Nanobody variants against an Imm33-like domain-containing protein

The target was an Imm33-like domain-containing protein from the Bacteroidota/Chlorobiota group, possibly one domain of a longer chain. The site spanned several strands, neighbouring loops and a helical stretch near the C-terminus.

Target sequence: MNQEIKISRSDLIAKCDQYLNGEIKEKDFENYAWNLITEEHIDWEDDVISDIIYQWDSPEINFPITKQNIRLWKHQLETDEDLLVDYNLWNVHIDRQKKICEKYESKWNPINKKLKVGIGSDLNADPIHGLRHPEEKGITGWYIWTGEYSESEDFFQPMCAEHLLQIRPELIKYFGLDVGYRFLIDKKEYEDVWFDEKLITTE

Starting nanobody: QWQLVESGGGLVQAGGSLRLSCTASGFTVSEYLMGWYRQTAGNEREWVAFIRGPRNILYADSVKGRFTISRDNAKNTVYLQMNSLKPEDTAVYYCAADESDTGRFSWGQGTPVTVSS

Predicted structure:
């Protein structure tokens, strides 16, 4: 006899607590989520439950399974308030920034995500150029564009750096590179990063 | 002060080949990102290829496999070898040099390429 398996918020909260108490590991969340998604007769008590389970199944395209994120999902299960996007996507990129800095021998010099970057074109095109001038008040020094560079005063439009989480989050890993660094990338595998002392030399 | 002079354009039948050259003066090509763009009448310039070093070469999808960018540092010259040319490759081809301190390009005057069907 096929009975519906009911999955409640309490079931997910219990799983969160097992992780936070050190009883299970990150992979156990993926396995738990996969087993539930493949069940023929699951009754999700509400959509928040299923949305979270699908995120736990695919952390590589959602949010990583960490103690911080599990606390935020538990908060969402208890209150309906979703803080994952606002809190976590930038912080996830900090580790990626450190890896890029190590790879290209730059000191890690992060920006304040609330400050402005200059955006000079449609960032959905390839290739993307980036360069970092010294920081000025309210401005990170980062300038990002695709296509032909223009000297027009209106070519670069200011944007808070954290807004890139919604447009091109793969760029954020480069924002830890020190002043004087440049990059050229595409949407596939091309990555070129180099230091250009001319960016920090007084005119 | 920076100058870029393109040459090698012309008329060629579809399926043919051309080699464009870009000779620089006033700066050393090996110290900068160099590239090729192309433009048809009434349109924005289209990126074709970039080179910064022997392992730092990137092509637009529309030319990958058919075009090869290279440079000869002793001659201070960048090349674009264009093979298997198609009528849609018809354009004025421009050499570009990245002026590192601003991200601005210096441009040559362009060399026209016409590919007949």
């Amino acid at each position: 006899m096929n009975q519906e398996i009911k999955i409640s918020r309490s079931d997910l909260i219990a799983k969160c607590d097992q992780y936070l108490n050190g009883e299970i590991k990150e992979k156990d969340f993926e396995n738990y989520a996969w087993n539930l998604i493949t069940e023929e007769h699951i009754d999700w008590e509400d959509d928040v439950i299923s949305d979270i389970i699908y995120q736990w199944d695919s952390p590589e395209i959602n949010f990583p399974i960490t103690k911080q994120n599990i606390r935020l999902w538990k908060h969402q299960l208890e209150t309906d308030e979703d803080l994952l996007v606002d809190y976590n996507l930038w912080n996830v990129h900090i580790d990626r920034q450190k890896k890029i800095c190590e790879k290209y021998e730059s000191k890690w010099n992060p920006i304040n995500k609330k400050l402005k970057v200059g955006i000079g074109s449609d960032l959905n095109a390839d290739p993307i150029h980036g360069l970092r001038h010294p920081e000025e008040k309210g401005i990170t020094g980062w300038y990002i564009w695709t296509g032909e560079y223009s000297e027009s005063e209106d070519f670069f439009q200011p944007m808070c750096a954290e807004h890139l989480l919604q447009i091109r989050p793969e760029l954020i890993k480069y924002f830890g590179l020190d002043v004087g660094y440049r990059f050229l990338i595409d949407k596939k595998e091309y990555e070129d990063v180099w230091f250009d002392e001319k960016l920090i030399t007084t005119e | 002060q920076w100058q870029l002079v393109e040459s090698g354009g012309g008329l060629v039948q579809a399926g043919g080949s051309l080699r464009l050259s870009c000779t620089a003066s006033g700066f050393t090509v090996s110290e900068y990102l160099m590239g090729w763009y192309r433009q048809t009448a009434g349109n924005e310039r289209e990126w074709v290829a970039f080179i910064r070093g022997p392992r730092n070469i990137l092509y637009a999808d529309s030319v990958k496999g058919r075009f090869t960018i290279s440079r000869d540092n002793a001659k201070n010259t960048v090349y674009l070898q264009m093979n298997s040319l198609k009528p849609e490759d018809t354009a004025v081809y421009y050499c570009a040099a990245d002026e590192s301190d601003t991200g601005r390009f210096s441009w040559g005057q362009g060399t026209p390429v016409t590919v007949s069907s």

Numbering ran sequentially along each chain, without an antibody scheme. All structures were predicted, and every outcome came from computation rather than measurement.

In the starting model, binder Leu33, Trp47, Phe50 and Leu58 covered a patch including target Pro127, Leu184 and Tyr190. Several salt bridges crossed the interface, among them binder Arg52 to target Asp192 and binder Asp98 to target Arg182. Each round edited the best design so far, called the baseline, and was compared with it.

Round 1. D101P and F105W, both in CDR3, made the modelled interaction stronger and entered the baseline. Binder Asp101 had only grazed target His133, Lys198 and Leu199, whereas Pro101 rested against Leu199 and formed a backbone hydrogen bond to His133. Binder Trp105 made only marginal contact, like the phenylalanine before it. Elsewhere, binder Trp47 gained a hydrogen bond to the backbone of target Asp126, and binder Ser100 gained one to target Arg182. Proline's nonpolar ring plausibly suited the leucine better than a carboxylate, but neither edit was tested alone.

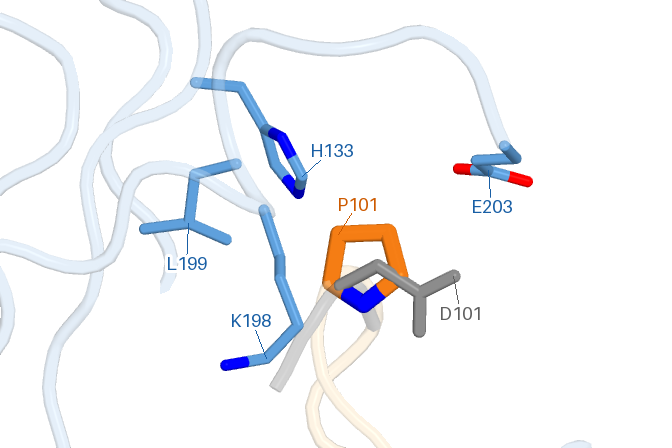
D101P beside target His133, Lys198, Leu199 and Glu203, with the old side chain gray, the new one orange and target residues blue. Throughout, dashed lines are the polar contacts of just the one model drawn; the text goes by what most predictions agree on, which may be fewer bonds.

Round 2. With N56S in CDR2 and S100E in CDR3, the modelled interaction became much weaker. Binder Ser56 kept the asparagine's hydrogen bond to target Asp192 but not its packing. Binder Ser100 had hydrogen-bonded to target Arg182 and Asp196 and leaned on Lys198, while Glu100 found no stable partner. A longer, acidic side chain may have been repelled by Asp196, though either edit could have contributed.

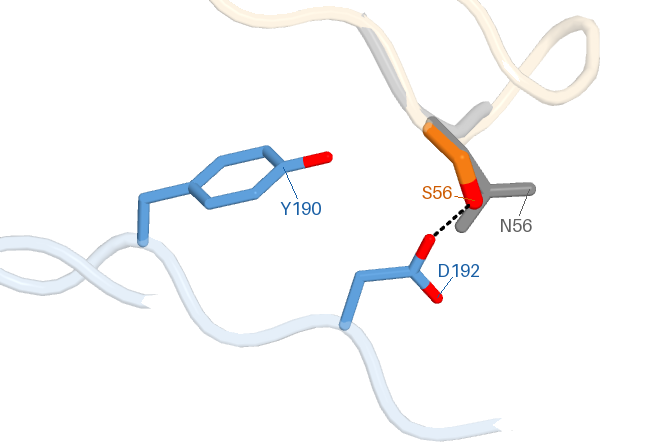
N56S near target Tyr190 and Asp192.

Round 3. R52S in CDR2 and S100H in CDR3 greatly weakened the modelled interaction. Binder Arg52 had paired with target Asp192 and lain against Trp194, and binder Ser100 had supplied hydrogen bonds. The variant could not be placed reliably, so its contacts were unknown. Lost charge at one position and added bulk at the other were both possible causes.

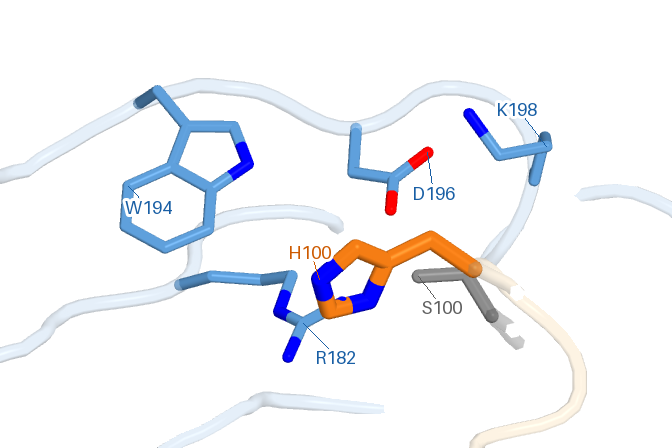
S100H overlaid on the baseline pose, with target Arg182, Trp194, Asp196 and Lys198.

Round 4. The CDR2 edit L58N left the modelled interaction much weaker. Binder Leu58 had nestled among target Pro127, Leu184 and Tyr190, but Asn58 kept only Tyr190. A polar amide was probably a poor match for this hydrophobic patch, and a new backbone hydrogen bond from binder Ile57 to target Tyr190 did not compensate.

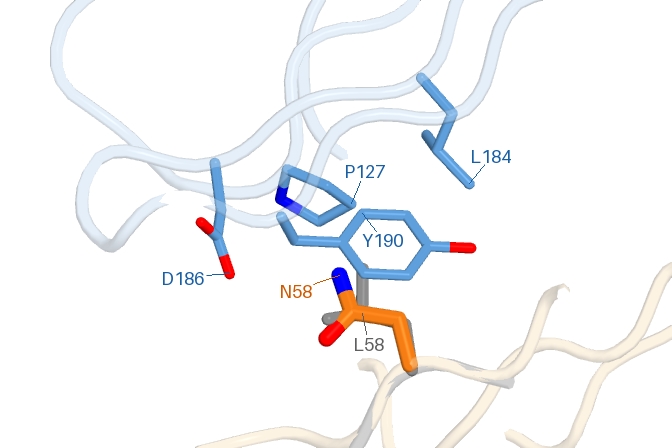
L58N among target Pro127, Leu184, Asp186 and Tyr190.

Round 5. After I57G in CDR2, the modelled interaction was far weaker. Both isoleucine and glycine merely brushed target Tyr190, but neighbouring binder Asn56 lost its hydrogen bond and packing with target Asp192. This suggested an indirect effect, with flexible glycine loosening the loop that positioned Asn56.

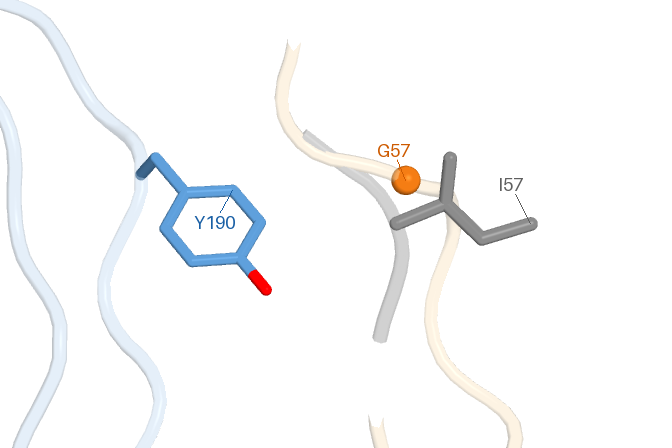
I57G next to target Tyr190.

Round 6. N56R in CDR2 left the modelled interaction essentially unchanged, and the baseline kept Asn56. Binder Arg56 still lay against target Asp192 and replaced the hydrogen bond with a salt bridge. One polar link apparently served about as well as the other.

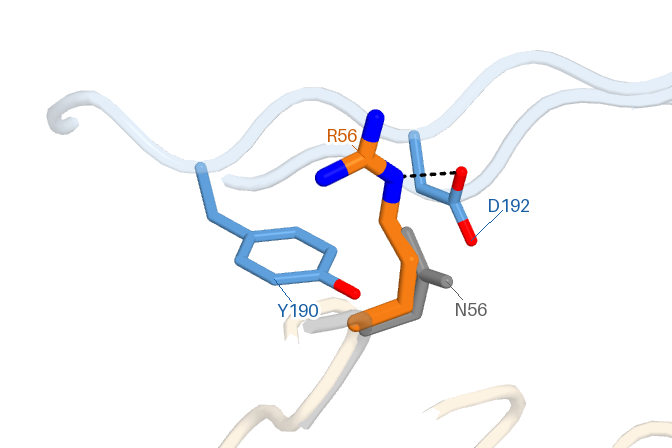
N56R with target Tyr190 and Asp192.

Round 7. D98G in CDR3 made the modelled interaction much weaker. Binder Asp98 had formed a salt bridge with target Arg182, and the glycine variant had no dependable placement. Loss of the charge pair was a likely cause, perhaps compounded by a more mobile loop.

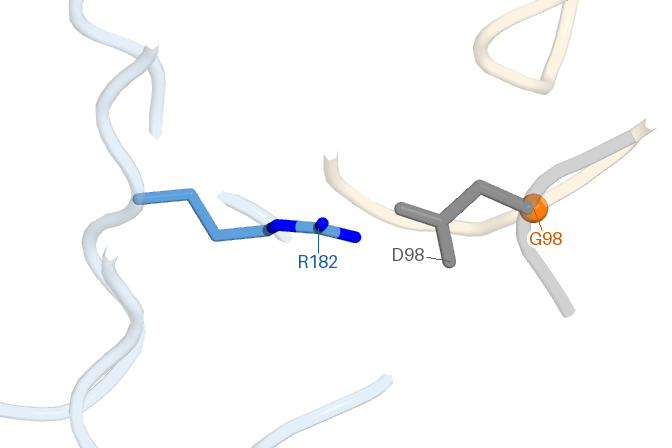
D98G overlaid on the baseline pose, with target Arg182.

Round 8. With R52M in CDR2, the modelled interaction weakened sharply. Binder Arg52 had engaged target Asp192 and Trp194, while the variant's position was too uncertain to assign contacts. Methionine offered a long side chain without the positive charge, which suggested that packing alone could not replace arginine's salt bridge.

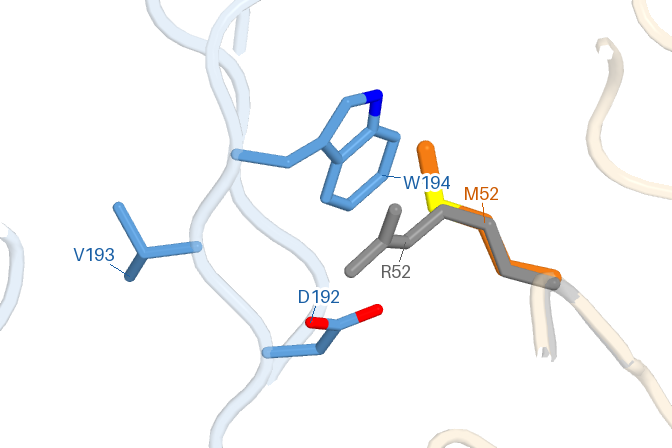
R52M overlaid on the baseline pose, with target Asp192, Val193 and Trp194.

Round 9. G53T in CDR2 strengthened the modelled interaction and was carried forward. Neither glycine nor threonine made steady contact with the target, so direct contacts did not explain the gain. Adjacent binder Arg52 added packing against target Asp192, possibly because threonine steadied the loop.

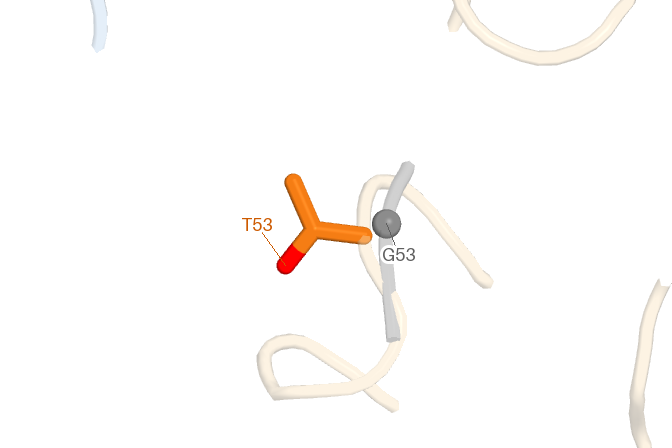
G53T, with no target residue close enough to be drawn.

Round 10. R52K in CDR2 and G103Y in CDR3 gave a far weaker modelled interaction. Binder Arg52 had contacted target Asp192 and Trp194, and binder Gly103 had lightly touched target Leu131, Trp145, Tyr149 and Arg182. No trustworthy arrangement emerged for the variant. Lysine kept the charge but lacked arginine's flat guanidinium group, and tyrosine may have been too large; the two effects could not be separated.

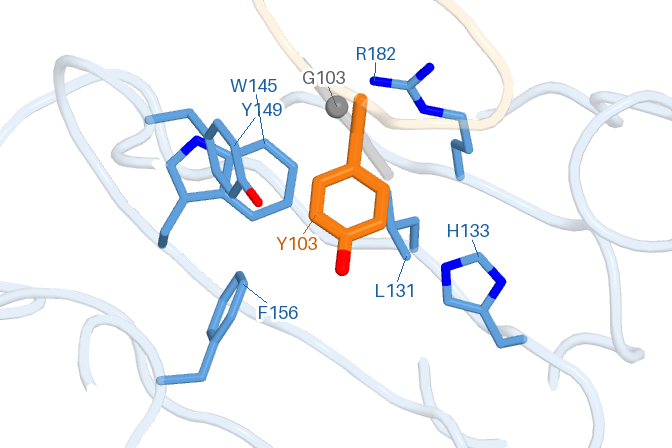
G103Y with target Leu131, His133, Trp145, Tyr149, Phe156 and Arg182.

Round 11. Combining L58R in CDR2 with G103D in CDR3 greatly weakened the modelled interaction. Binder Leu58 had covered target Pro127, Leu184 and Tyr190, and binder Gly103 had faced a largely nonpolar surface. The new contacts could not be established, but either charge may have been costly to bury there.

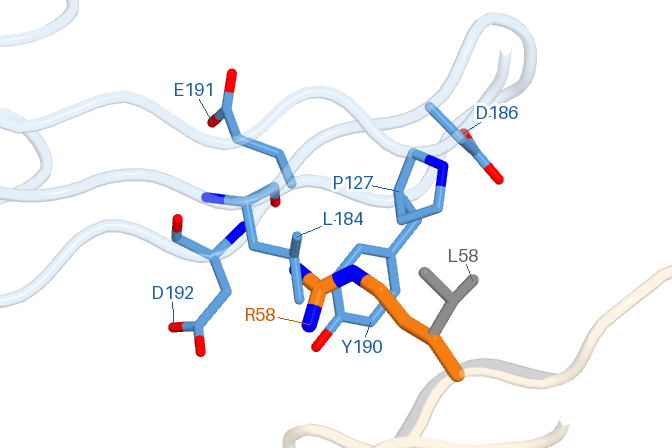
L58R overlaid on the baseline pose, near target Pro127, Leu184, Asp186 and Tyr190.

Round 12. With G103P in CDR3, the modelled interaction grew stronger, and the edit joined the baseline. Where glycine had only skimmed the surface, binder Pro103 sat against target Trp145, Tyr149 and Phe156. Its compact ring probably fitted these aromatics while stiffening the loop. The gain came despite binder Trp47 losing its contacts with target Asp126.

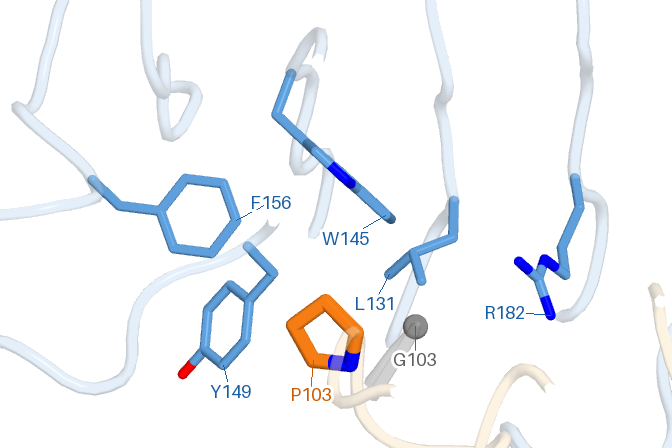
G103P with target Leu131, Trp145, Tyr149, Phe156 and Arg182.

Round 13. L58Y in CDR2 and P103W in CDR3 made the modelled interaction much weaker. Binder Tyr58 added a hydrogen bond to target Asp186. Binder Trp103 gave up target Trp145 but reached Leu131, His133 and Tyr143. Meanwhile, binder Leu33, Arg52 and Ser100 lost packing against target Leu184, Asp192 and Lys198, respectively. The larger rings may have gained local contacts at the expense of the wider fit.

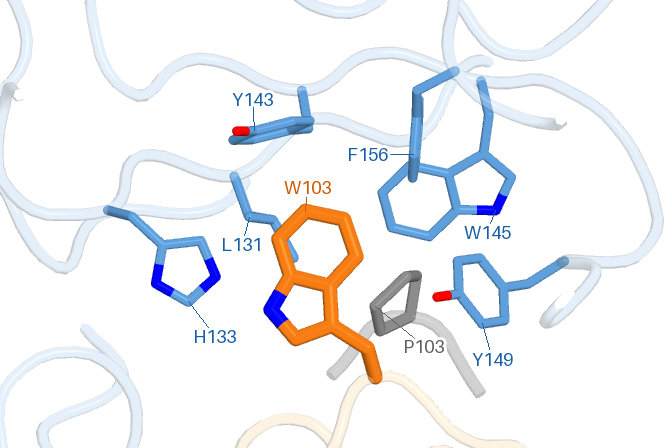
P103W with target Leu131, His133, Tyr143, Trp145, Tyr149 and Phe156.

Round 14. After L33G in CDR1 and R52S in CDR2, the modelled interaction was far weaker. The edits removed the side chains that had met target Leu184, Asp192 and Trp194, and the resulting complex was too uncertain to interpret. The outcome matched the other replacements of binder Arg52, leaving the contribution of binder Leu33 unresolved.

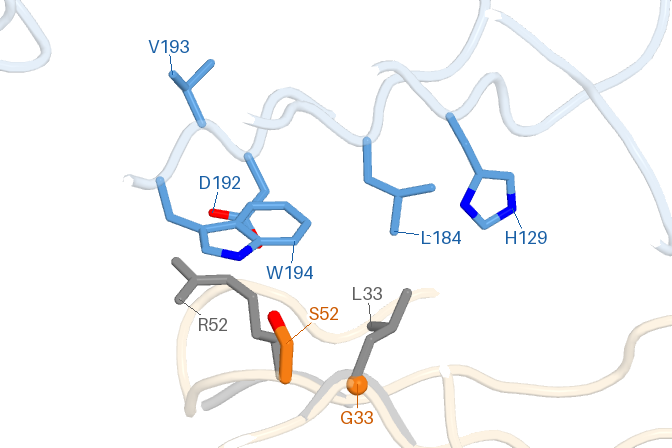
R52S and L33G overlaid on the baseline pose, with target His129, Leu184, Asp192, Val193 and Trp194.

Round 15. The CDR3 edits S100W and P101E weakened the modelled interaction by a large margin. Binder Trp100 reached target residues including His133, Tyr149 and Phe156, but lacked serine's hydrogen bond to target Asp196. Binder Glu101 lost proline's packing against target Lys198 and Leu199. Binder Pro103 also lost its packing with target Trp145 and Phe156, suggesting that the tryptophan competed for that surface, though neither edit was isolated.

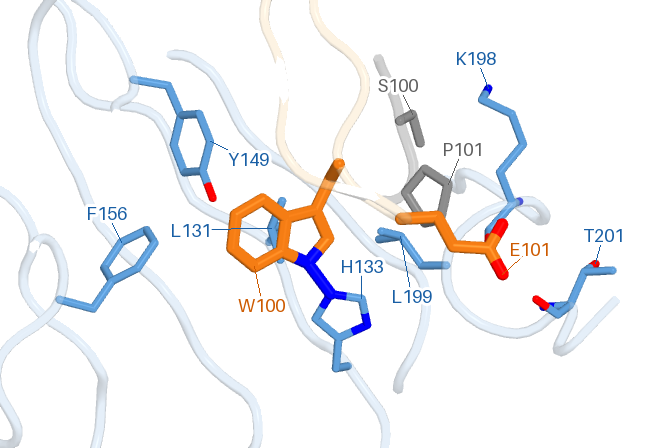
S100W and P101E near target His133, Tyr149, Phe156, Lys198 and Leu199.

The best design overall was the baseline from round 12, carrying G53T, D101P, G103P and F105W. Its modelled interaction was much stronger than that of the starting nanobody, and its interface was predicted with confidence.

Final nanobody: QWQLVESGGGLVQAGGSLRLSCTASGFTVSEYLMGWYRQTAGNEREWVAFIRTPRNILYADSVKGRFTISRDNAKNTVYLQMNSLKPEDTAVYYCAADESPTPRWSWGQGTPVTVSS

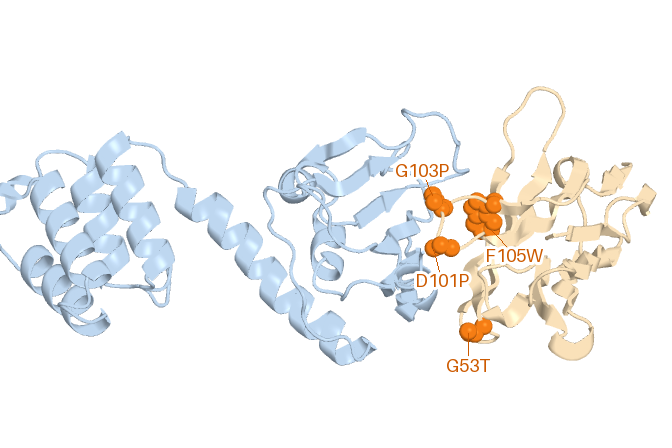
The final complex, with the target pale blue, the binder pale orange and side chains that differ from the start as orange spheres.

Against this target, the predictions favored nonpolar packing supported by matched charges. Single edits pointed most clearly to binder Arg52 opposite target Asp192, binder Asp98 opposite target Arg182, hydrophobic binder Leu58 against target Pro127 and Tyr190, and compact binder Pro103 against target Trp145, Tyr149 and Phe156. Paired edits gave softer support to small, polar binder Ser100 beside target Asp196 and to binder Pro101 on the target helix.

In the binder's CDR2, position 56 accepted asparagine or arginine, while Thr53 and Ile57 were preferred to glycine despite little direct contact. The predictions disfavored removing the charges at binder positions 52 and 98 or placing a polar amide at 58. They also disfavored the combinations that put large aromatics at 100 or 103, even when those rings made new contacts.